The target is 8-oxo-dGTP diphosphatase from Gammaproteobacteria.

Target sequence: MLEVSKAIIYHRNDYLLQLRDHTPGIVYAGVWSFFGGAIEAGETPWQALQRELTEELEWQPDTGVYLYDWVNPEHPCRIHFFTVPFTGERSALVLHEGQDLGWFNLDEVAHHSQMAPHVMQHLKCAHNHLSDSEISLTADVSLR

Starting minibinder sequence: SNFSEEFKEFLRKKAWLLLEQFAERGDDAELIRKRMILTAKVAARKNGIKDPKEREEIKQIMLKKFEEFKKEHLN

Co-folded model of the target and the binder:
């Protein structure tokens, strides 16, 4: 089964998403989804995610917290989700994959007609996890 | 192969849009050129294109569009 890493990148109350390209033959063309990509041989899920974010956004995150893995019921792949705090300036991001990037709060995602399937599901899980973890300020990168 | 003429035309259109975005940021020509090379690498990887000759062709598509853009919009 294909394995991928995805980042739920957050800053204040906003989450960073990518507007997917209309590349010929791709699934979910032209809808908003998470940044990330396939895990390559010899990489942990976190190493893959750091490589993907560095290349796709010219941004290398310092930390990320493993949330869970999830098997997409519509496309057989295993997705390793991380919550990843954004640091630095939003304007310093440089997009190399997809049509656009955007920052959305949960209400905006809930009312947006062009979100990929399951985006809100994973954002709600991340939001709840971050709220429960407020007392512990240590980012945990206990990752594979 | 995933390296069809339809895909190449998609790359040419995408390259132009990216060049407009990078220029709007105020990037100089040398930085924009480097970013187009990185975009070529990302495009090859995301589309499963591993053949070195095909990867080089993607890079040349991006750089050719960069040179066209530079003549029209950068000095």

Every structure and outcome here reflects a prediction model's view of the interface, not a lab measurement.

## Candidate 1

The substitutions are R to H at position 25 and T to P at position 39. The model predicts greatly impaired binding and cannot place the binder reliably. In the parent (for now, the starting design), R25 on helix 1 hydrogen bonds to the backbone of target S91 and L93, and T39 on helix 2 bonds to target H96. Histidine may be too short, and proline probably disrupts the helix.

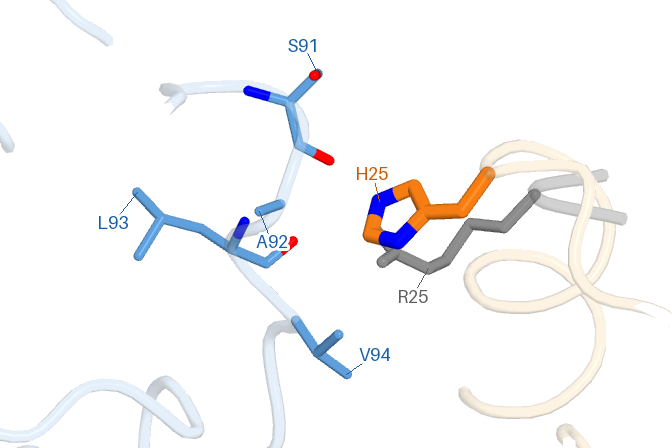
R to H at position 25 near target S91 to V94, with the old side chain gray, the new one orange and target residues blue. Only one of the repeated predictions is pictured each time, with dashes for its possible hydrogen bonds; only those that persist from model to model count as bonds in the text.

## Candidate 2

Following Q to S at position 21, F to W at 22, R to Y at 35 and R to K at 45, the binder is predicted to bind far more weakly. No dependable pose emerges. Tyrosine cannot replace R35's salt bridge to target E58, and tryptophan may crowd target V94, but neither effect is isolated.

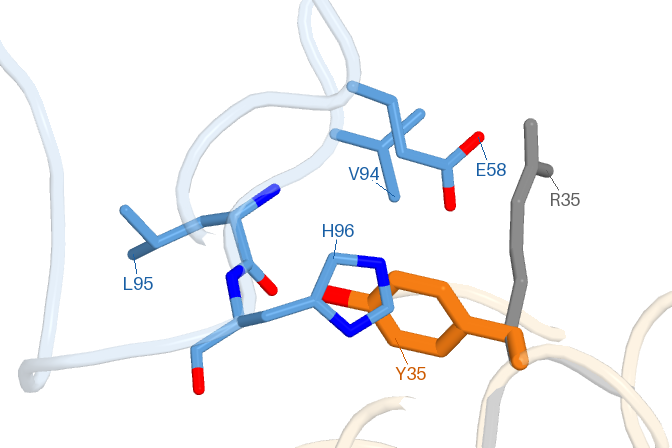
R to Y at position 35, overlaid on the parent's pose, with target E58, V94, L95 and H96.

## Candidate 3

Once R to F at position 25 and L to F at position 38 are in the sequence, predicted affinity is much lower and the binding mode is uncertain. Phenylalanine cannot donate R25's hydrogen bonds to the target backbone. A ring may also fit poorly where L38 rests against target E58 and H96.

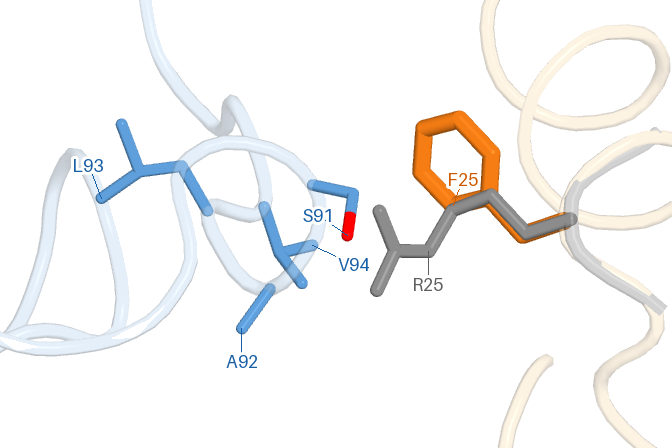
R to F at position 25, overlaid on the parent's pose, with target S91 to V94.

## Candidate 4

For F to H at position 10 and L to T at position 38, the model indicates essentially unaltered binding, so the parent stays. H10 on helix 1 still covers the target's D21 to P24 loop and adds a hydrogen bond to target T23. The smaller T38 keeps target H96 but loses E58, and binder K41 loses its salt bridge to target E55. Gains and losses may roughly cancel.

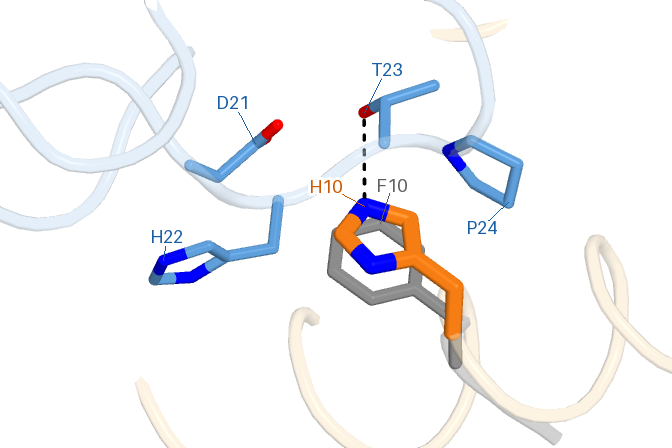
F to H at position 10, with target D21 to P24.

## Candidate 5

Following K to Y at position 14, R to K at 25, R to N at 35 and K to Y at 41, modelled binding is far weaker, with no trustworthy placement. The parent's K14, R35 and K41 pair with target D21, E58 and E55, respectively. Removing that much positive charge opposite an acidic surface is a likely cause.

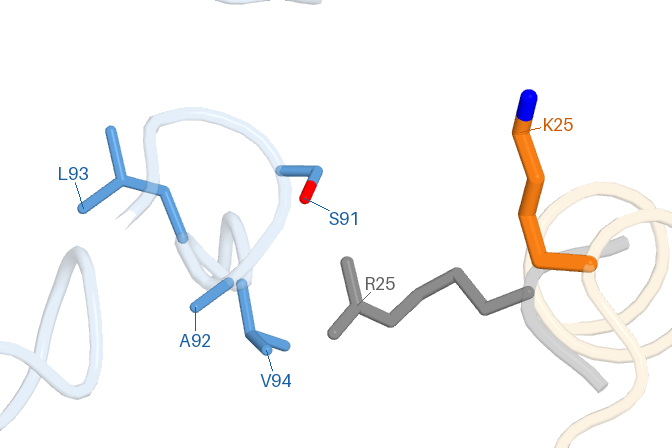
R to K at position 25, overlaid on the parent's pose, with target S91 to V94.

## Candidate 6

With L to Y at position 18, R to L at 35, L to S at 38 and R to K at 45 in place, expected affinity is much lower. The complex is too uncertain to inspect. Leucine cannot form R35's salt bridge to target E58, and serine offers less surface to target H96 than L38, so helix 2 may lose its hold.

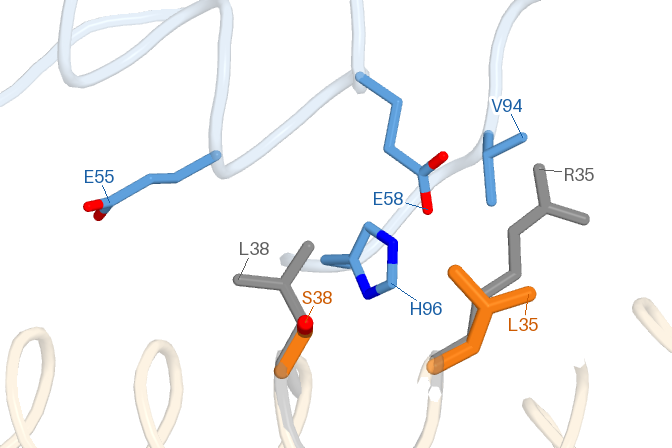
R to L at position 35 and L to S at 38, overlaid on the parent's pose, with target E55, E58, V94 and H96.

## Candidate 7

For F to L at position 7 and L to K at position 18, the model predicts improved binding, and this becomes the parent. L18 on helix 1 only grazes target L95, whereas K18 hydrogen bonds to the backbone of target L95 and G98 and lies against H96. Binder K14 trades its bond to target G98 for a salt bridge with E97.

Since L7 makes less contact with target T23 than F7, lysine is the likelier contributor, though it is not tested alone. Its flexible chain and charged tip suit exposed backbone carbonyls.

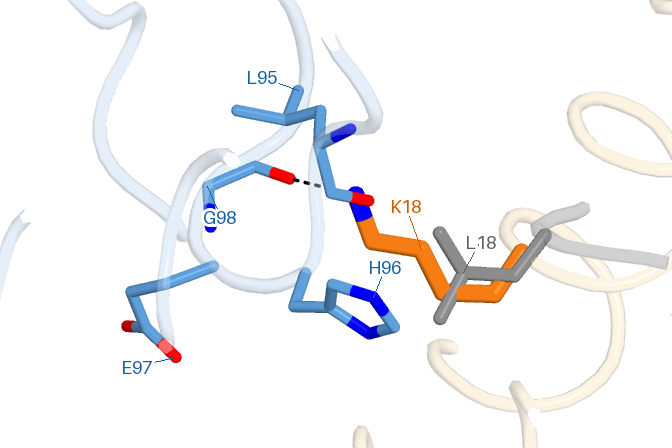
L to K at position 18, with target L95 to G98.

## Candidate 8

Following E to A at position 6, L to M at 17, R to K at 25 and V to L at 42, the binder is predicted to bind about as strongly as before. The parent stays. K25 preserves the bonds to target S91 and L93, suggesting that another long, positive donor can serve there. M17 still meets target Q99, L42 extends from target E55 to E56 and H96, and A6 largely lets go of target P24.

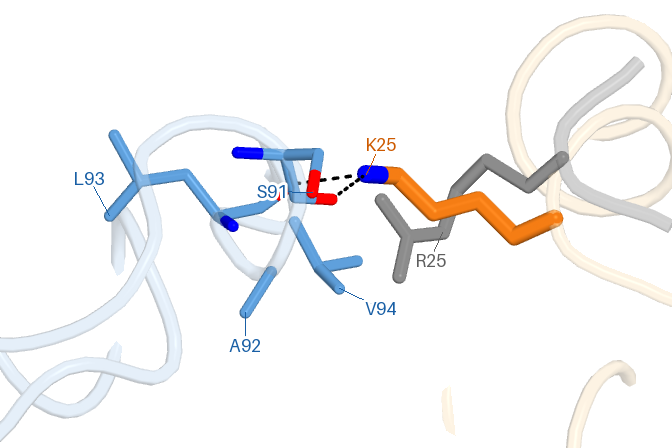
R to K at position 25, with target S91 to V94.

## Candidate 9

Once L to A at position 7, K to A at 14, F to V at 22 and V to A at 42 are introduced, computed affinity is much lower, and the model settles on no pose. Every side chain shrinks. That removes K14's charge from target D21 and E97 and probably leaves a gap where F22 covers target V94 and H96.

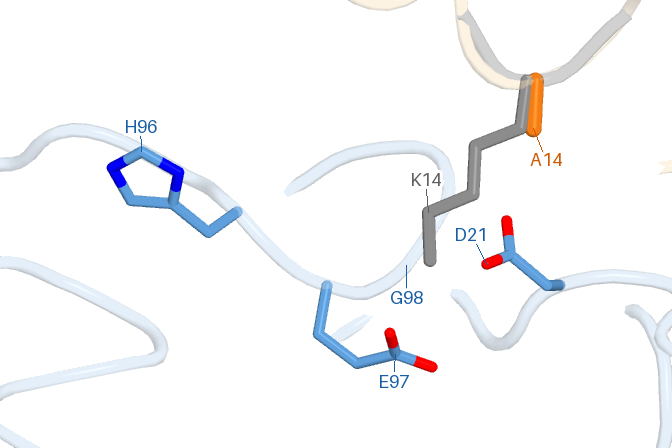
K to A at position 14, overlaid on the parent's pose, with target D21, H96, E97 and G98.

## Candidate 10

For F to Y at position 10 and R to Y at position 45, the model predicts severely impaired binding. Y10 keeps its loop contacts and adds hydrogen bonds to target D21 and the H22 backbone. Y45 bonds to target E40 and R51, but R45's salt bridges to target E52 and E55 disappear. Neutral hydrogen bonds may be a poor exchange for those charge pairs, although Y10 could also carry a cost.

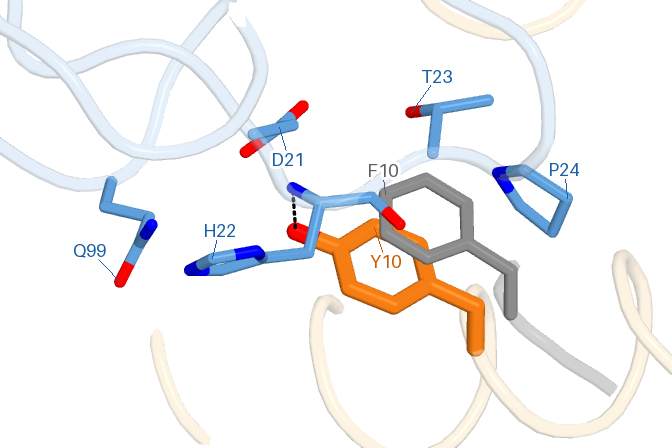
F to Y at position 10, with target D21 to P24 and Q99.

## Candidate 11

Following F to W at position 10, K to L at 18, E to R at 24 and N to H at 47, predicted binding is weaker. Returning to L18 removes the bonds to target L95 and G98, which fits a useful role for lysine. W10 also loses target H22. H47 settles against target T23, while R24 finds no lasting partner.

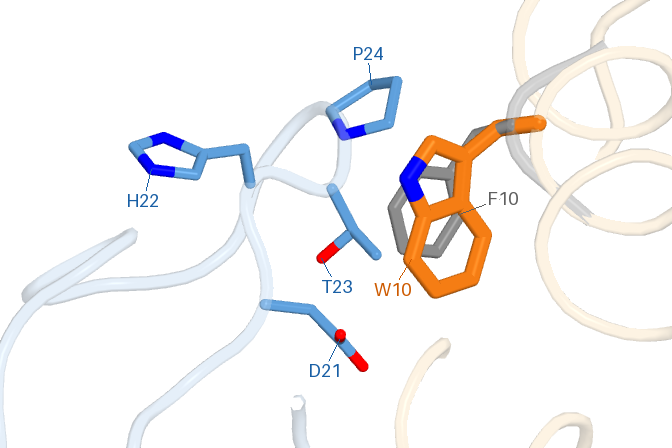
F to W at position 10, with target D21 to P24.

## Candidate 12

With R to Q at position 25, T to S at 39, V to L at 42 and R to F at 45 in the sequence, expected affinity is much lower and the pose is unresolved. L42 appears tolerated in candidate 8, so suspicion falls elsewhere. F45 cannot pair with target E52 and E55, and Q25 may not reach the target backbone at S91 and L93.

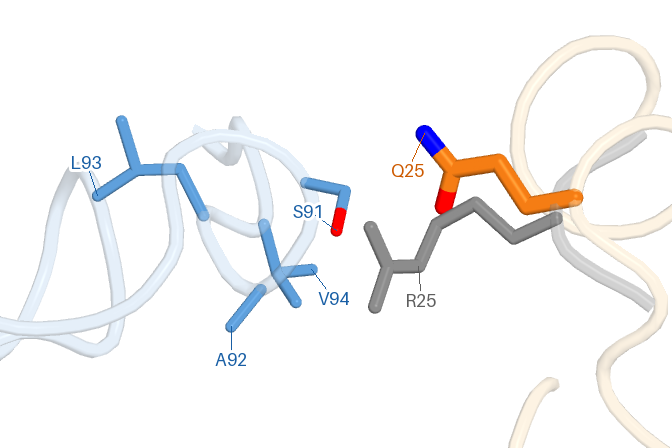
R to Q at position 25, overlaid on the parent's pose, with target S91 to V94.

## Candidate 13

For F to L at position 22 and K to Q at position 46, the model indicates impaired binding. K46 on helix 2 forms salt bridges with target E52 and E56 and bonds to the G36 backbone. Q46 loses G36 and offers those acids only neutral hydrogen bonds. Meanwhile, L22 loses target H96 and only brushes V94, so either substitution could be responsible.

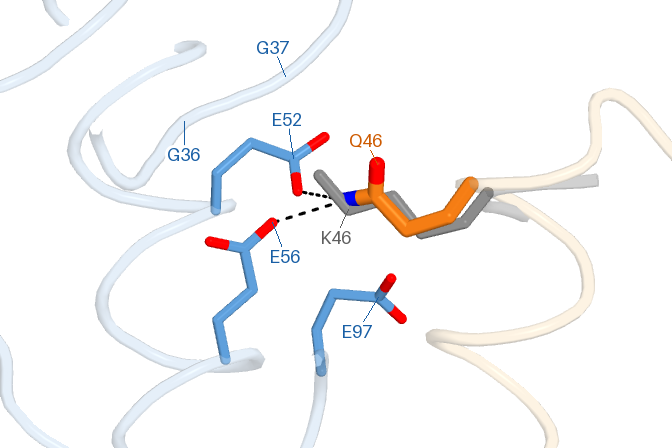
K to Q at position 46, with target G36, G37, E52, E56 and E97.

## Candidate 14

Following Q to E at position 21 and F to M at position 22, the binder is expected to bind more weakly. E21 loses the hydrogen bond to the target Q99 backbone, plausibly because glutamate lacks glutamine's donor group. M22 loses target V94 and scarcely reaches H96. As in candidate 13, binder K18 loses target H96 and G98, hinting that the F22 ring helps position it.

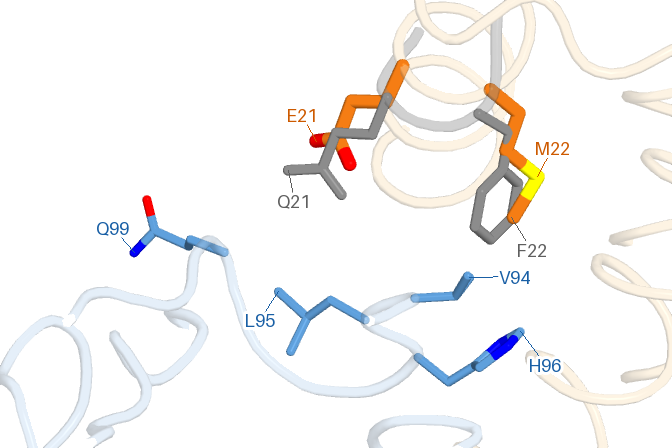
Q to E at position 21 and F to M at 22, with target V94, L95, H96 and Q99.

## Candidate 15

Once E to Q at position 6 and R to N at position 25 are in place, predicted affinity is lower. Q6 rests on target P24 just as E6 does, but N25 gives up target S91, L93 and V94. Asparagine can donate hydrogen bonds, so the problem is probably its short reach, perhaps along with the missing charge.

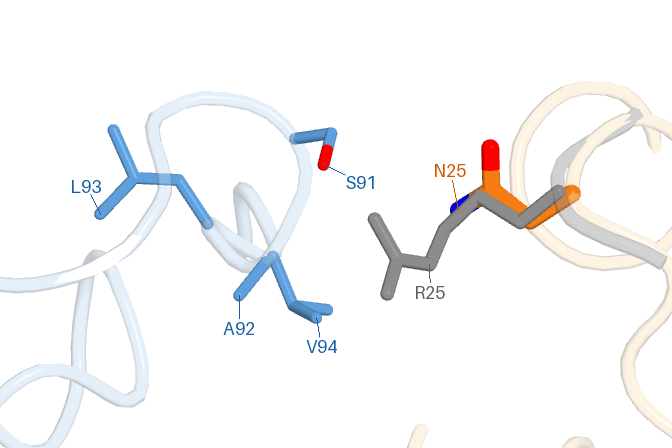
R to N at position 25, with target S91 to V94.

## Candidate 16

For E to Q at position 6, L to V at 7, F to Y at 10 and V to I at 42, the model predicts impaired binding. Y10 bonds to target D21 but loses H22, T23 and P24, while Q6 and V7 also withdraw from that loop. I42 gains target H96, apparently too little to offset the looser start of helix 1.

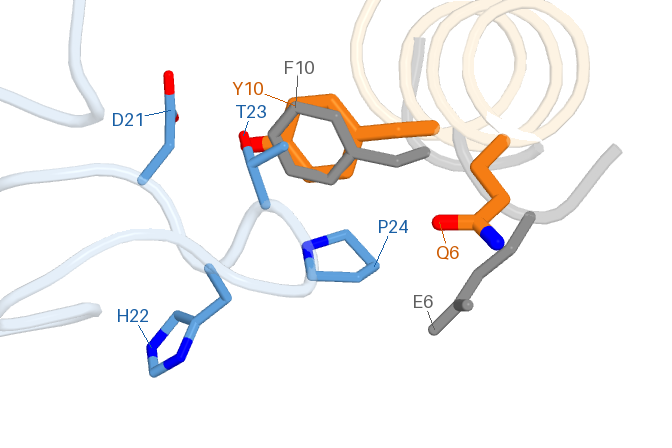
F to Y at position 10 and E to Q at 6, with target D21 to P24.

## Candidate 17

Following R to Y at position 25 and K to L at position 46, computed binding is far weaker, without a credible pose. Leucine would put a nonpolar group beside target E52 and E56, leaving them without lysine's countercharge. Tyrosine is also unlikely to reproduce R25's hold on the target backbone.

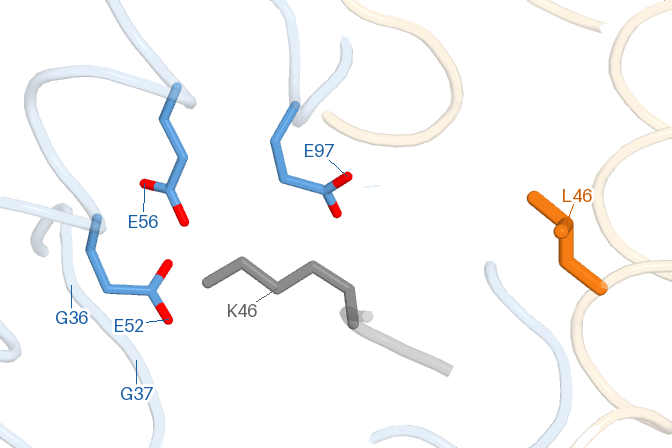
K to L at position 46, overlaid on the parent's pose, with target G36, G37, E52, E56 and E97.

## Candidate 18

Once L to F at position 7, E to D at 30, N to H at 47 and K to Q at 65 are in the sequence, predicted affinity is higher, making this the parent. H47 on helix 2 sits against target T23, which N47 only skims. The restored F7, D30 on helix 2 and Q65 on helix 3 make no consistent target contact. The histidine ring may help, but it also appears in candidate 11, and the contacts explain this gain only partly.

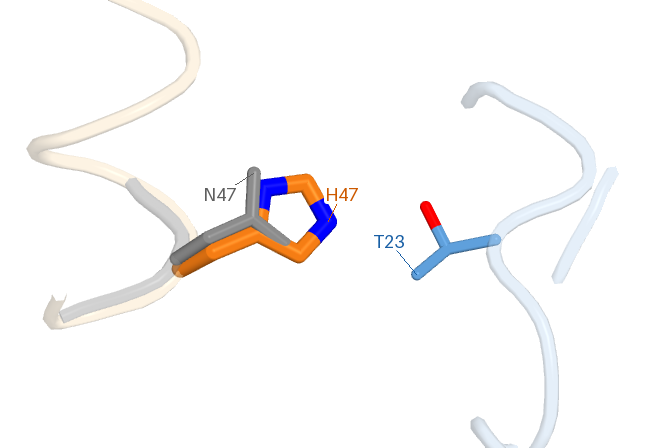
N to H at position 47, with target T23.

## Candidate 19

For F to L at position 10, R to I at 25, R to E at 45 and K to M at 46, the model predicts greatly impaired binding and offers no reliable complex. E45 probably repels target E52 and E55, while M46 removes the neighboring positive charge. I25 also lacks a side-chain donor for the target backbone, and L10 gives up the ring covering target D21 to P24.

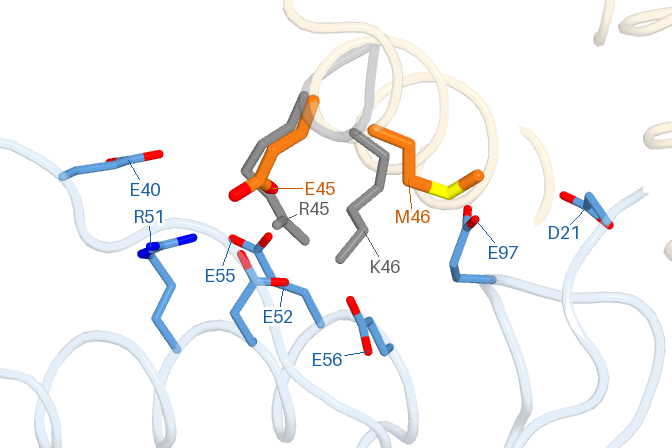
R to E at position 45 and K to M at 46, overlaid on the parent's pose, with target residues including R51, E52, E55, E56 and E97.

## What the predictions favor

Candidate 18 is the best design overall, with far better predicted binding than the start. It carries L to K at position 18, E to D at 30, N to H at 47 and K to Q at 65.

Final sequence: SNFSEEFKEFLRKKAWLKLEQFAERGDDADLIRKRMILTAKVAARKHGIKDPKEREEIKQIMLKQFEEFKKEHLN

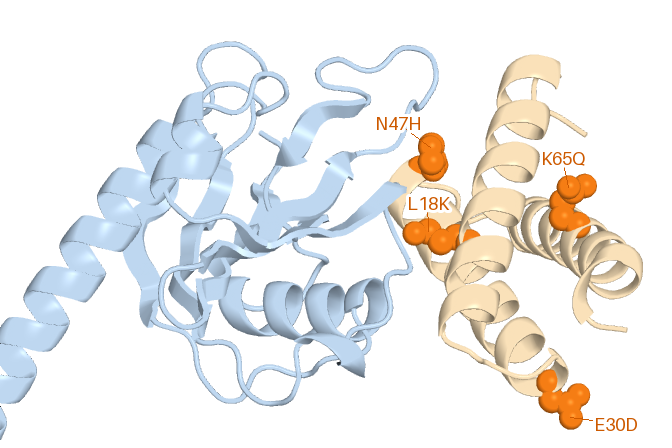
The final complex, with the target pale blue, the binder pale orange and side chains that differ from the start as orange spheres.

Because substitutions always come in groups, preferences at single positions are inferences. Above all, the predictions favor positive side chains opposite the target's acids: binder K14 at target D21 and E97, R35 at E58, K41 at E55, R45 at E52 and E55, and K46 at E52 and E56.

They also favor long hydrogen bond donors along the target backbone from S91 to Q99, namely lysine at binder position 18, glutamine at 21, and arginine or lysine at 25. Binder T39 supplies a bond to target H96.

For packing, they favor phenylalanine or histidine at binder position 10 over target D21 to P24, phenylalanine at 22 against target V94, and possibly histidine at 47 beside target T23. Binder positions 6, 17, 38 and 42 accept some variation.

The changes to avoid, by these predictions, are neutralizing or reversing the interface's positive charges, putting short or nonpolar residues at 25, shrinking F22 and placing proline within helix 2. Extra hydrogen bonds alone do not ensure better predicted binding, especially when they come at the expense of a salt bridge or close packing.